# Reshaping a minibinder against TrbH

The starting design is a 76-residue minibinder with an N-terminal loop followed by three helices. It lays its first helix across the strands and adjoining loops of TrbH, a bacterial mating pair formation protein. Every structure and binding effect described here is computed rather than measured.

Target sequence: MRITKLTSAFVLAASLVMTGCVSSGYGNYSNASTFTSSTMADNTVTYLASQFPAGSTTFTMKQPAKDPFGSALVQHLRTRGFAVQEYTKDGKPQSTLTATPGTSLGYVVNTIAPNLFQVTTHVGNMTFSRGFMAATDGKAYPAGPWTREE

Starting binder: RKVRPVGKPFTPIEKEYFIMALKILLEQGKNLFKDEGLSEEELLKKAQRYTMRKFFGAKEKDFEEIGEYVDRVVNQ

Modelled complex:
Amino acid sequence: MRITKLTSAFVLAASLVMTGCVSSGYGNYSNASTFTSSTMADNTVTYLASQFPAGSTTFTMKQPAKDPFGSALVQHLRTRGFAVQEYTKDGKPQSTLTATPGTSLGYVVNTIAPNLFQVTTHVGNMTFSRGFMAATDGKAYPAGPWTREE
Amino acid sequence: RKVRPVGKPFTPIEKEYFIMALKILLEQGKNLFKDEGLSEEELLKKAQRYTMRKFFGAKEKDFEEIGEYVDRVVNQ
Repeated sequence: MRITKLTSAFVLAASLVMTGCVSSGYGNYSNASTFTSSTMADNTVTYLASQFPAGSTTFTMKQPAKDPFGSALVQHLRTRGFAVQEYTKDGKPQSTLTATPGTSLGYVVNTIAPNLFQVTTHVGNMTFSRGFMAATDGKAYPAGPWTREE
Repeated sequence: RKVRPVGKPFTPIEKEYFIMALKILLEQGKNLFKDEGLSEEELLKKAQRYTMRKFFGAKEKDFEEIGEYVDRVVNQ
């Protein structure tokens, strides 16, 4: 059919294609349930704990973490011992007396097929991604390896 | 440069989910390129390359067999 139809569908998917344009793409664009999101967040934190020492790592969020994945991610990070600085809209840090910014942390969660999700985390200059598939009970299982890109 | 993360080997059920995800995404990839006048072999090869690079970070040399790729990634 015509390029205009592809352009319209691509505009809806452009936020997904705009993963190469990171600055405007952070978000949870998935339809994962709260339980599924929590299990993906737990797997994600387990991986981040293998890559970053919890007791000496502070993450600074690049987006509000109020969606089901983001809230579980921050909760699990703190439980593992990471310090997490929450996103502020005006750019002012919550504790202005501590001038050391943490490592940036942003995420994108997509539904890429029914019951198939992709979690991407942007951590400093690195990007970590993994696919997950929800089982019938809602638990997300890894559906591929973690990948790392710098 | 992509690096496979270290960690626990995949359980058999996790391998099955990976294979299922690959099959699902390969069909989507074939649909993306179906109107390019490719032969069946060329279409499959292009869809495999697209899927593995886009979603799983695989290099071109990793595409000989999906099962072998899965075993290499999750057991090594």

Along helix 1, binder Ile13, Glu14, Tyr17, Phe18 and Met20 cover target Met133 and the stretch from Tyr141 to Pro145. Farther along, binder Ala21 and Leu25 meet target Leu116. Target Ile112 touches binder Leu25 and Phe55, and its backbone hydrogen-bonds to binder Gln28. Binder Phe10 and Val73 both rest against target Pro145.

Each mutant is built on the working design, the best so far, and compared with it. Substitutions carry forward only when the mutant improves on that design.

## R1G, K2E and Q28L

This mutant is strongly disfavored by the calculation. It removes two positive side chains near target Glu149 and the amide with which binder Gln28 bonds to target Ile112. Either loss could matter, but the mutant cannot be placed reliably enough to tell.

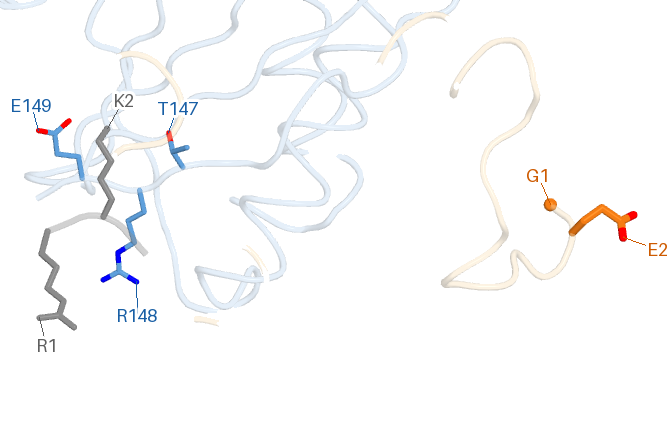
R1G and K2E laid onto the earlier pose near target Arg148 and Glu149, with old side chains gray, new ones orange and target residues blue. The close-ups each come from a single predicted structure, whose polar contacts are dashed; some don't hold up in repeat predictions, and the text doesn't count them.

## V3Y, E14L and Q28S

Together, these substitutions are predicted to weaken binding. The binder sits differently, with Tyr3 against target Tyr29 and Asn110. Binder position 14 trades target Pro142 for Ile112, and the shorter Ser28 finds no lasting partner. The new contacts apparently fail to make up for the original arrangement.

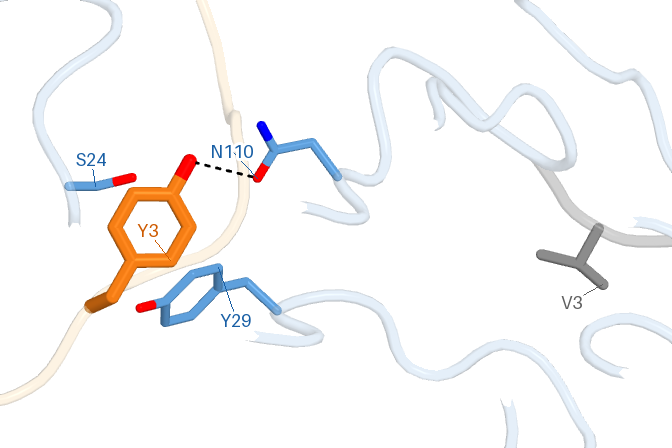
V3Y near target Tyr29 and Asn110, with the old binder laid onto the new pose.

## Q28W

The calculation disfavors Q28W. The pose shifts, and binder Trp28 lies against target Val17, giving up glutamine's hydrogen bond to the target Ile112 backbone. A slim polar side chain may suit this exposed backbone better than a bulky ring.

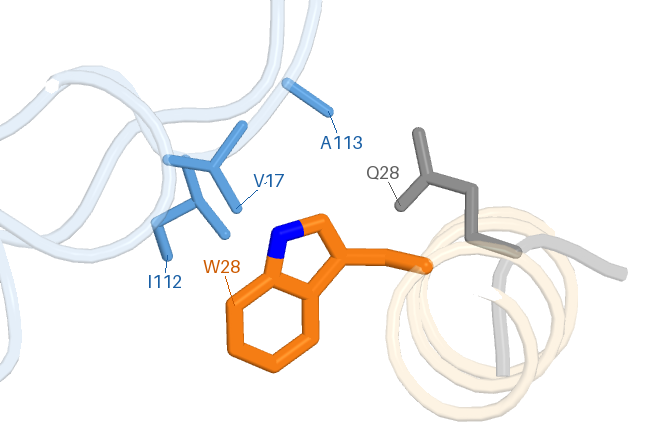
Q28W with target Val17, Ile112 and Ala113.

## F55L

F55L is predicted to strengthen binding greatly, and this mutant becomes the working design. Where binder Phe55 pressed against target Ile112, leucine only grazes target Ile112, Gln118, Gly131 and Ala143.

The gains appear next door as the pose shifts. Binder Lys54 now meets target Ile112 and makes a backbone hydrogen bond to target Gln118, while binder Phe56 reaches target Thr147. Binder Val73 lets go of target Pro145. A plausible reading is that the rigid ring at position 55 keeps helix 2 from settling against the target's strands.

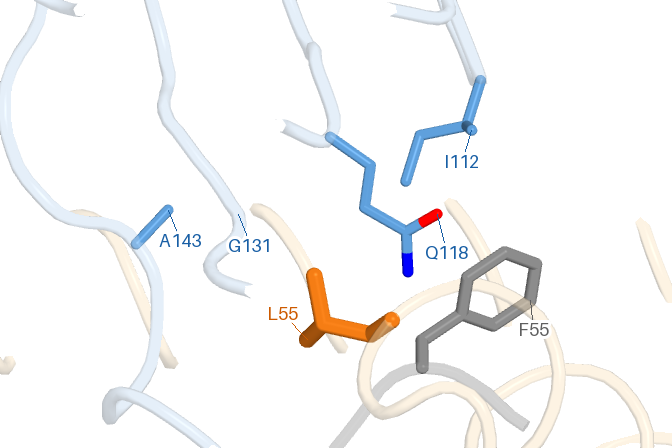
F55L with target Ile112, Gln118, Gly131 and Ala143.

## L55M

Predicted binding is essentially unchanged by L55M, so leucine stays. In place of leucine's light contacts, binder Met55 hydrogen-bonds to target Gln118 through its backbone. Flexible methionine seems to fit the space about as well.

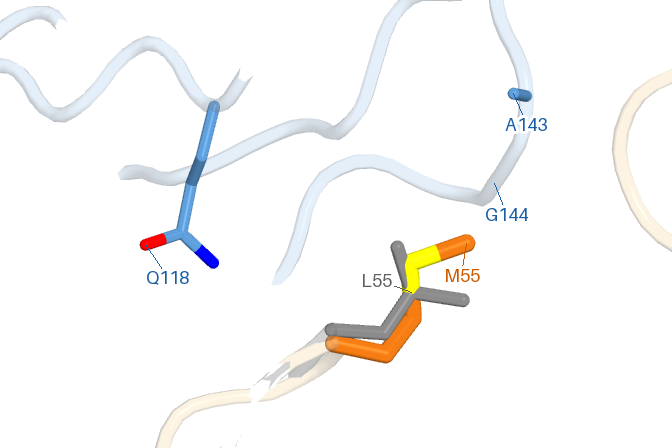
L55M near target Gln118 and Ala143, with the old binder laid onto the new pose.

## Y17E, D35R and F56H

This combination is predicted to weaken binding severely, and no dependable pose emerges. Binder Tyr17 had covered target Met133, Tyr141 and Ala143, and binder Phe56 had covered target Pro145 and Thr147. More polar replacements probably suit these largely nonpolar patches poorly. Binder Asp35 had no regular target partner, though its substitution may also contribute.

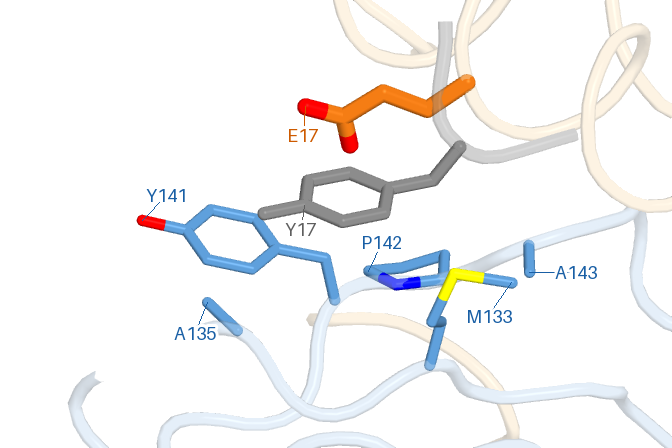
Y17E laid onto the earlier pose near target Met133, Tyr141 and Ala143.

## L55V, F56L and G57H

The calculation is indifferent to this mutant, which is not kept. Binder Val55 stays in light contact, while Leu56 retains target Pro145 and Thr147 and adds a backbone hydrogen bond to the latter. Binder Gly57 had only brushed target Gln118, whereas histidine hydrogen-bonds to it and touches target Ser129. The contacts do not explain why these additions bring no net gain.

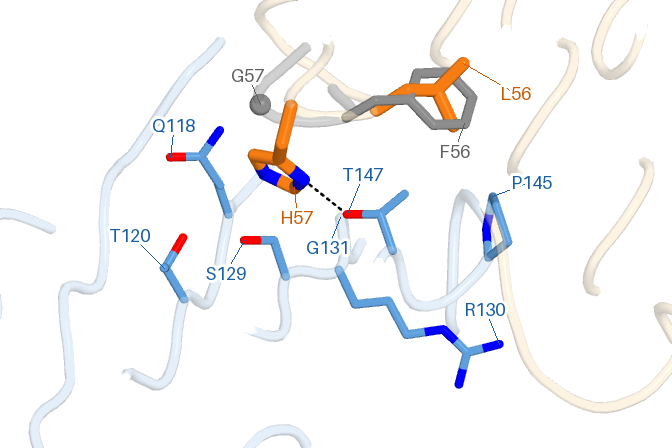
F56L and G57H near target Gln118, Ser129, Pro145 and Thr147, with the old binder laid onto the new pose.

## V3N, E14S and F18M

These substitutions are heavily disfavored, leaving the binder's placement uncertain. Binder Val3 had rested on target Thr147 and Glu149, Glu14 on target Pro142, and Phe18 across target Ala143, Gly144 and Pro145. A flat ring is a natural cover for such small residues, but its loss cannot be separated from the other changes.

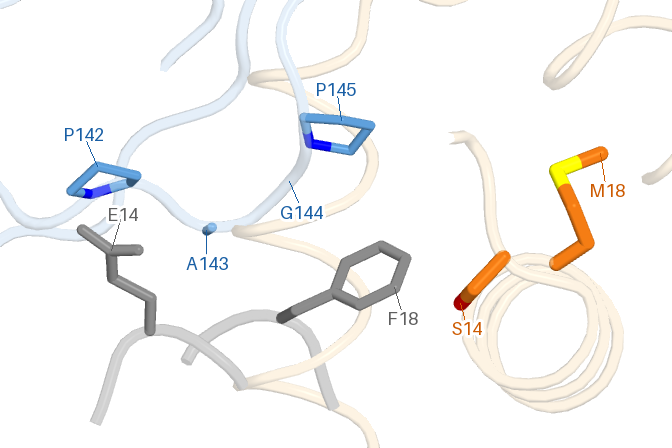
F18M and E14S laid onto the earlier pose along target Pro142 to Pro145.

## R4T

R4T makes little difference to predicted binding and is set aside. Although the pose shifts, binder Thr4 keeps arginine's main-chain hydrogen bond to the backbone of target Arg148. That bond uses no side-chain atoms, which probably explains the tolerance.

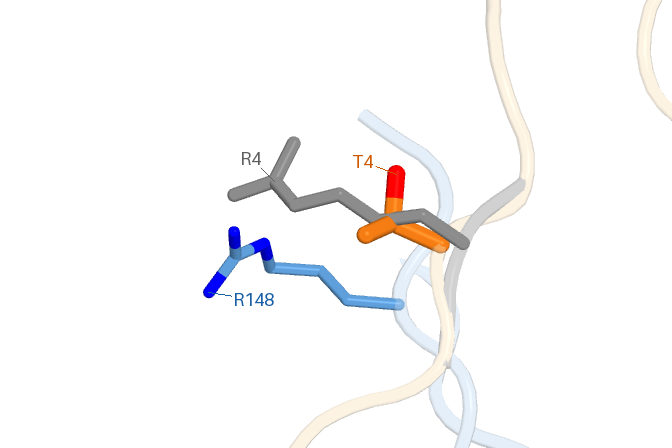
R4T beside target Arg148, with the old binder laid onto the new pose.

## R1K

R1K is neutral in the calculation, and the working design stands. Binder Lys1 lies against target Glu149 and Glu150 as arginine does, so either long, positive side chain appears acceptable beside this acidic end.

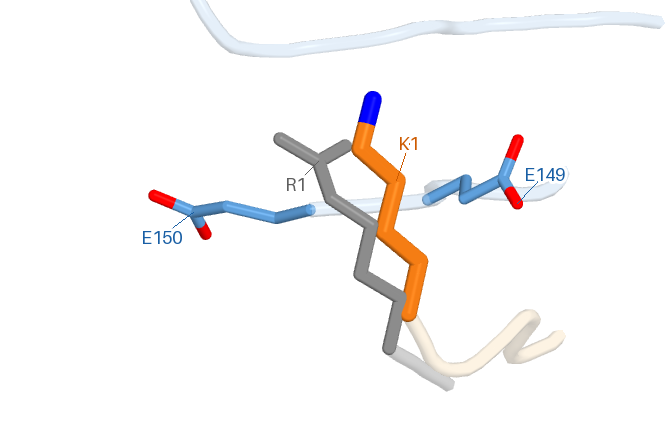
R1K beside target Glu149 and Glu150, with the old binder laid onto the new pose.

## P5I, V6Y and E14M

Binding is predicted to weaken sharply with this mutant. In a shifted pose, binder Ile5 still touches target Pro145, and Met14 still touches target Pro142. Binder Tyr6 keeps the backbone bond to target Trp146 but loses valine's packing against target Trp146, Thr147 and Arg148. That loss may contribute, as may giving up proline's rigidity or glutamate's charge.

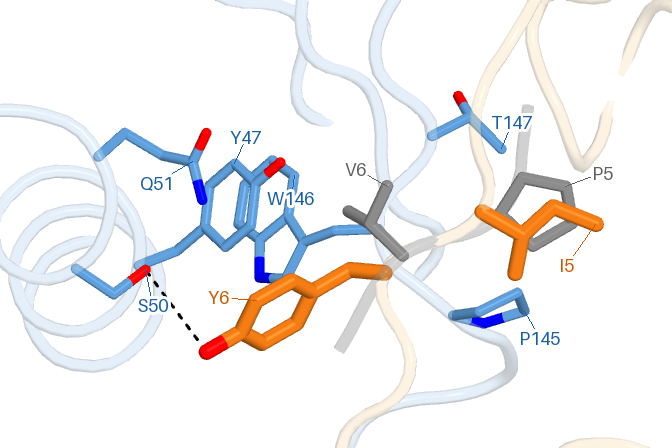
V6Y and P5I near target Tyr47, Pro145 and Trp146, with the old binder laid onto the new pose.

## V6D, E14D and Q28E

The calculation strongly disfavors this trio and finds no trustworthy pose. A charge replaces binder Val6 beside target Trp146, the side chain over target Pro142 shortens, and another charge replaces binder Gln28, which had skimmed target Ile112 to Pro114. Carboxylates are costly to strip of water, one possible reason for the result.

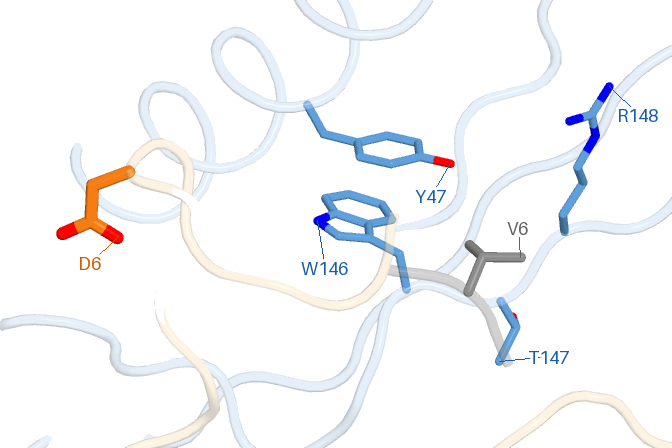
V6D laid onto the earlier pose near target Tyr47, Trp146 and Arg148.

## Y17A, F18W and E36W

Much weaker binding is predicted for this mutant. Binder Ala17 keeps target Ala143 but no longer reaches target Met133 or Tyr141. Binder Trp18 covers the same residues as phenylalanine, and position 36 has no steady contact before or after. The missing tyrosine ring is the likeliest cause, although it is not tested alone.

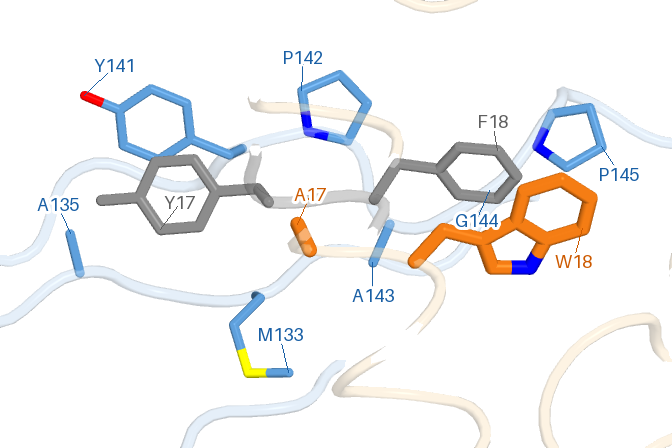
Y17A and F18W with target Met133, Tyr141, Ala143 and Pro145.

## V6D

Alone, V6D leaves predicted binding about level and is not adopted. Binder Asp6 keeps both the backbone bond and the packing with target Trp146, though it loses target Thr147 and Arg148. The pose shifts, and binder Lys54 leaves target Ile112. This suggests that the earlier penalty for V6D, E14D and Q28E involves the other two substitutions or the combination.

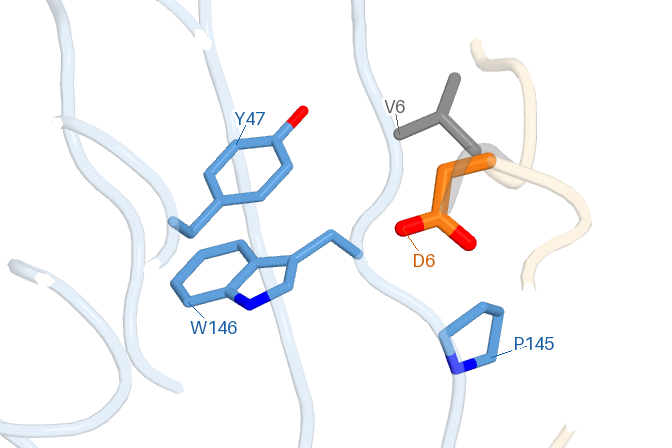
V6D near target Tyr47, Pro145 and Trp146, with the old binder laid onto the new pose.

## F56Y

F56Y is strongly disfavored by the calculation. Binder Tyr56 meets target Pro145 and Thr147 just as phenylalanine does, so the contacts offer no explanation. Perhaps the added hydroxyl is crowded or lacks a partner, which would fit the tolerance of smaller, nonpolar leucine in an earlier combination.

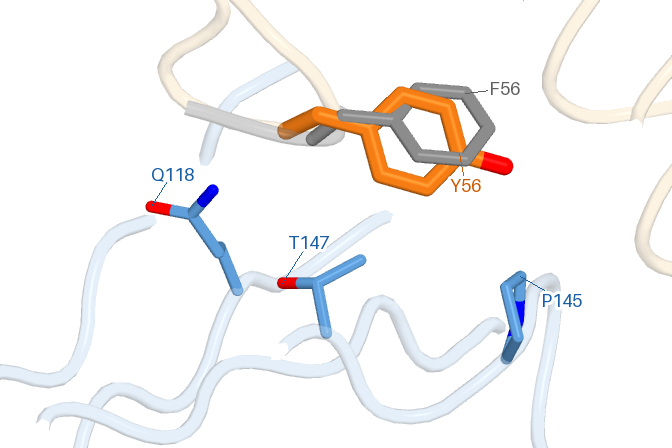
F56Y near target Gln118, Pro145 and Thr147, with the old binder laid onto the new pose.

## L25Y

L25Y is predicted to weaken binding greatly. Binder Leu25 makes a hydrophobic contact with target Leu116, and with tyrosine there the complex cannot be modelled with confidence. The longer, polar-tipped ring is probably too much for this spot.

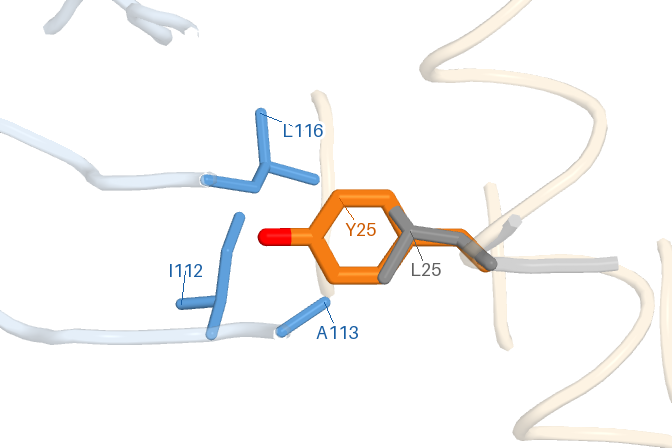
L25Y laid onto the earlier pose near target Ile112, Ala113 and Leu116.

## R4D, P5L and A21F

This mutant is heavily disfavored. Binder Asp4 forms a salt bridge with target Arg148, and Phe21 reaches beyond target Leu116 to Ile112, Gly131 and Ala143. As the pose shifts, binder Ile24 also meets target Ala113 and Leu116.

However, the backbone bonds at binder positions 4 and 6 disappear, Leu5 loosens from target Pro145, Val3 leaves target Glu149, and Lys2 approaches the like-charged target Arg148. The added contacts seem a poor trade for the loop's backbone pairing.

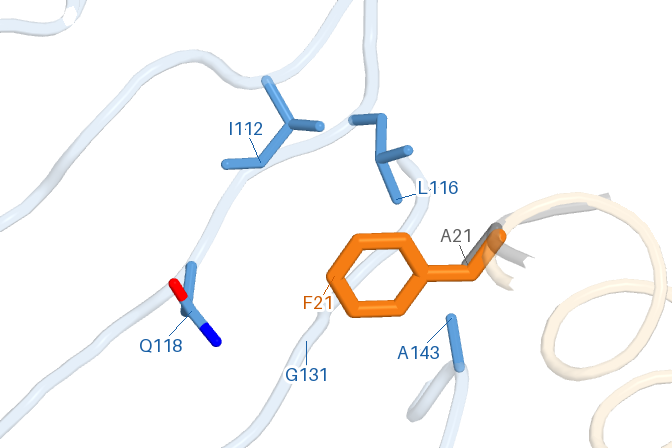
A21F near target Ile112, Leu116, Gly131 and Ala143, with the old binder laid onto the new pose.

## R1K, D35L and L55I

Predicted binding falls steeply with these substitutions, and the pose is unresolved. R1K is neutral alone, which points toward the other two. Isoleucine at binder position 55 may fit awkwardly near target Ile112, though the earlier tolerance of valine argues against branching alone as the reason. D35L might instead disturb a binder loop that has no lasting target contact.

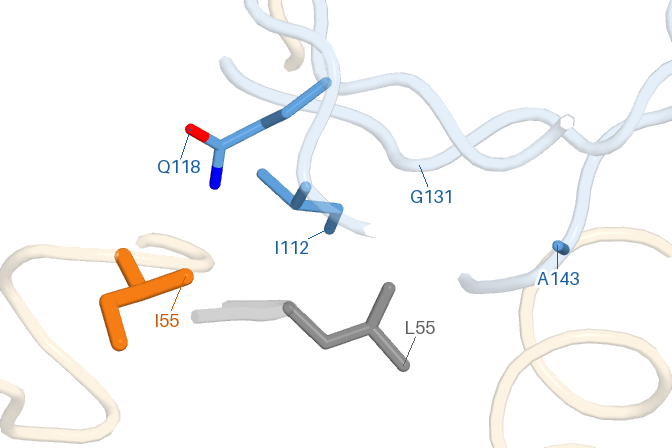
L55I laid onto the earlier pose near target Ile112, Gln118, Gly131 and Ala143.

## R1G, F10L and G57N

This mutant is favored by the calculation and becomes the working design. Where binder Gly57 only brushed target Gln118, asparagine hydrogen-bonds to target Gln118, Thr120 and Ser129. Its amide can both donate and accept, a good match for this polar cluster.

Meanwhile, binder Leu10 keeps target Gly144 but loses target Pro145, and Gly1 has only faint contact with target Glu149 and Glu150. The new hydrogen bonds are a plausible source of the gain, but no mutant isolates them.

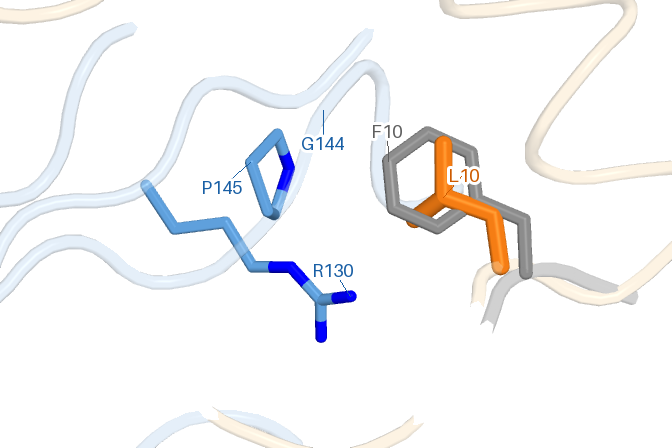
F10L near target Arg130, Gly144 and Pro145, with the old binder laid onto the new pose.

## The resulting design: R1G, F10L, F55L and G57N

The best design overall carries these four substitutions. It has a confidently modelled interface and is predicted to bind much more strongly than the start.

Final binder: GKVRPVGKPLTPIEKEYFIMALKILLEQGKNLFKDEGLSEEELLKKAQRYTMRKLFNAKEKDFEEIGEYVDRVVNQ

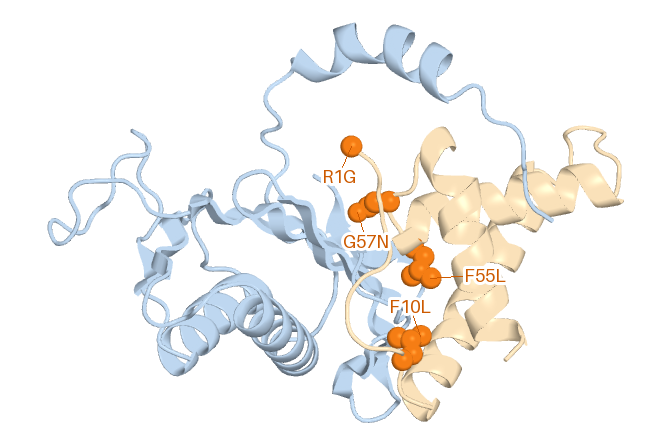
The final complex, with the target pale blue, the binder pale orange and side chains that differ from the start as orange spheres.

## What TrbH wants from a binder

The predictions favor a largely hydrophobic face on helix 1. Binder Tyr17 and Phe18 spread aromatic rings over target Met133 and the Tyr141 to Pro145 stretch, while aliphatic Ala21 and Leu25 meet target Leu116. Every mutant that replaces binder Glu14, Tyr17 or Phe18 is disfavored, although none changes them singly.

Along target Trp146 to Arg148, the predictions favor backbone pairing through binder positions 4 and 6, with some freedom in the side chains. Around the end of helix 2, they favor leucine or methionine at binder position 55 and a nonpolar residue at 56. The best design adds a small amide at 57 facing target Gln118, Thr120 and Ser129, and has a salt bridge from binder Lys59 to target Glu149.

The calculations argue against phenylalanine at binder position 55, tyrosine at 25 or 56, tryptophan at 28, and combinations that gain side-chain contacts at the cost of backbone pairing.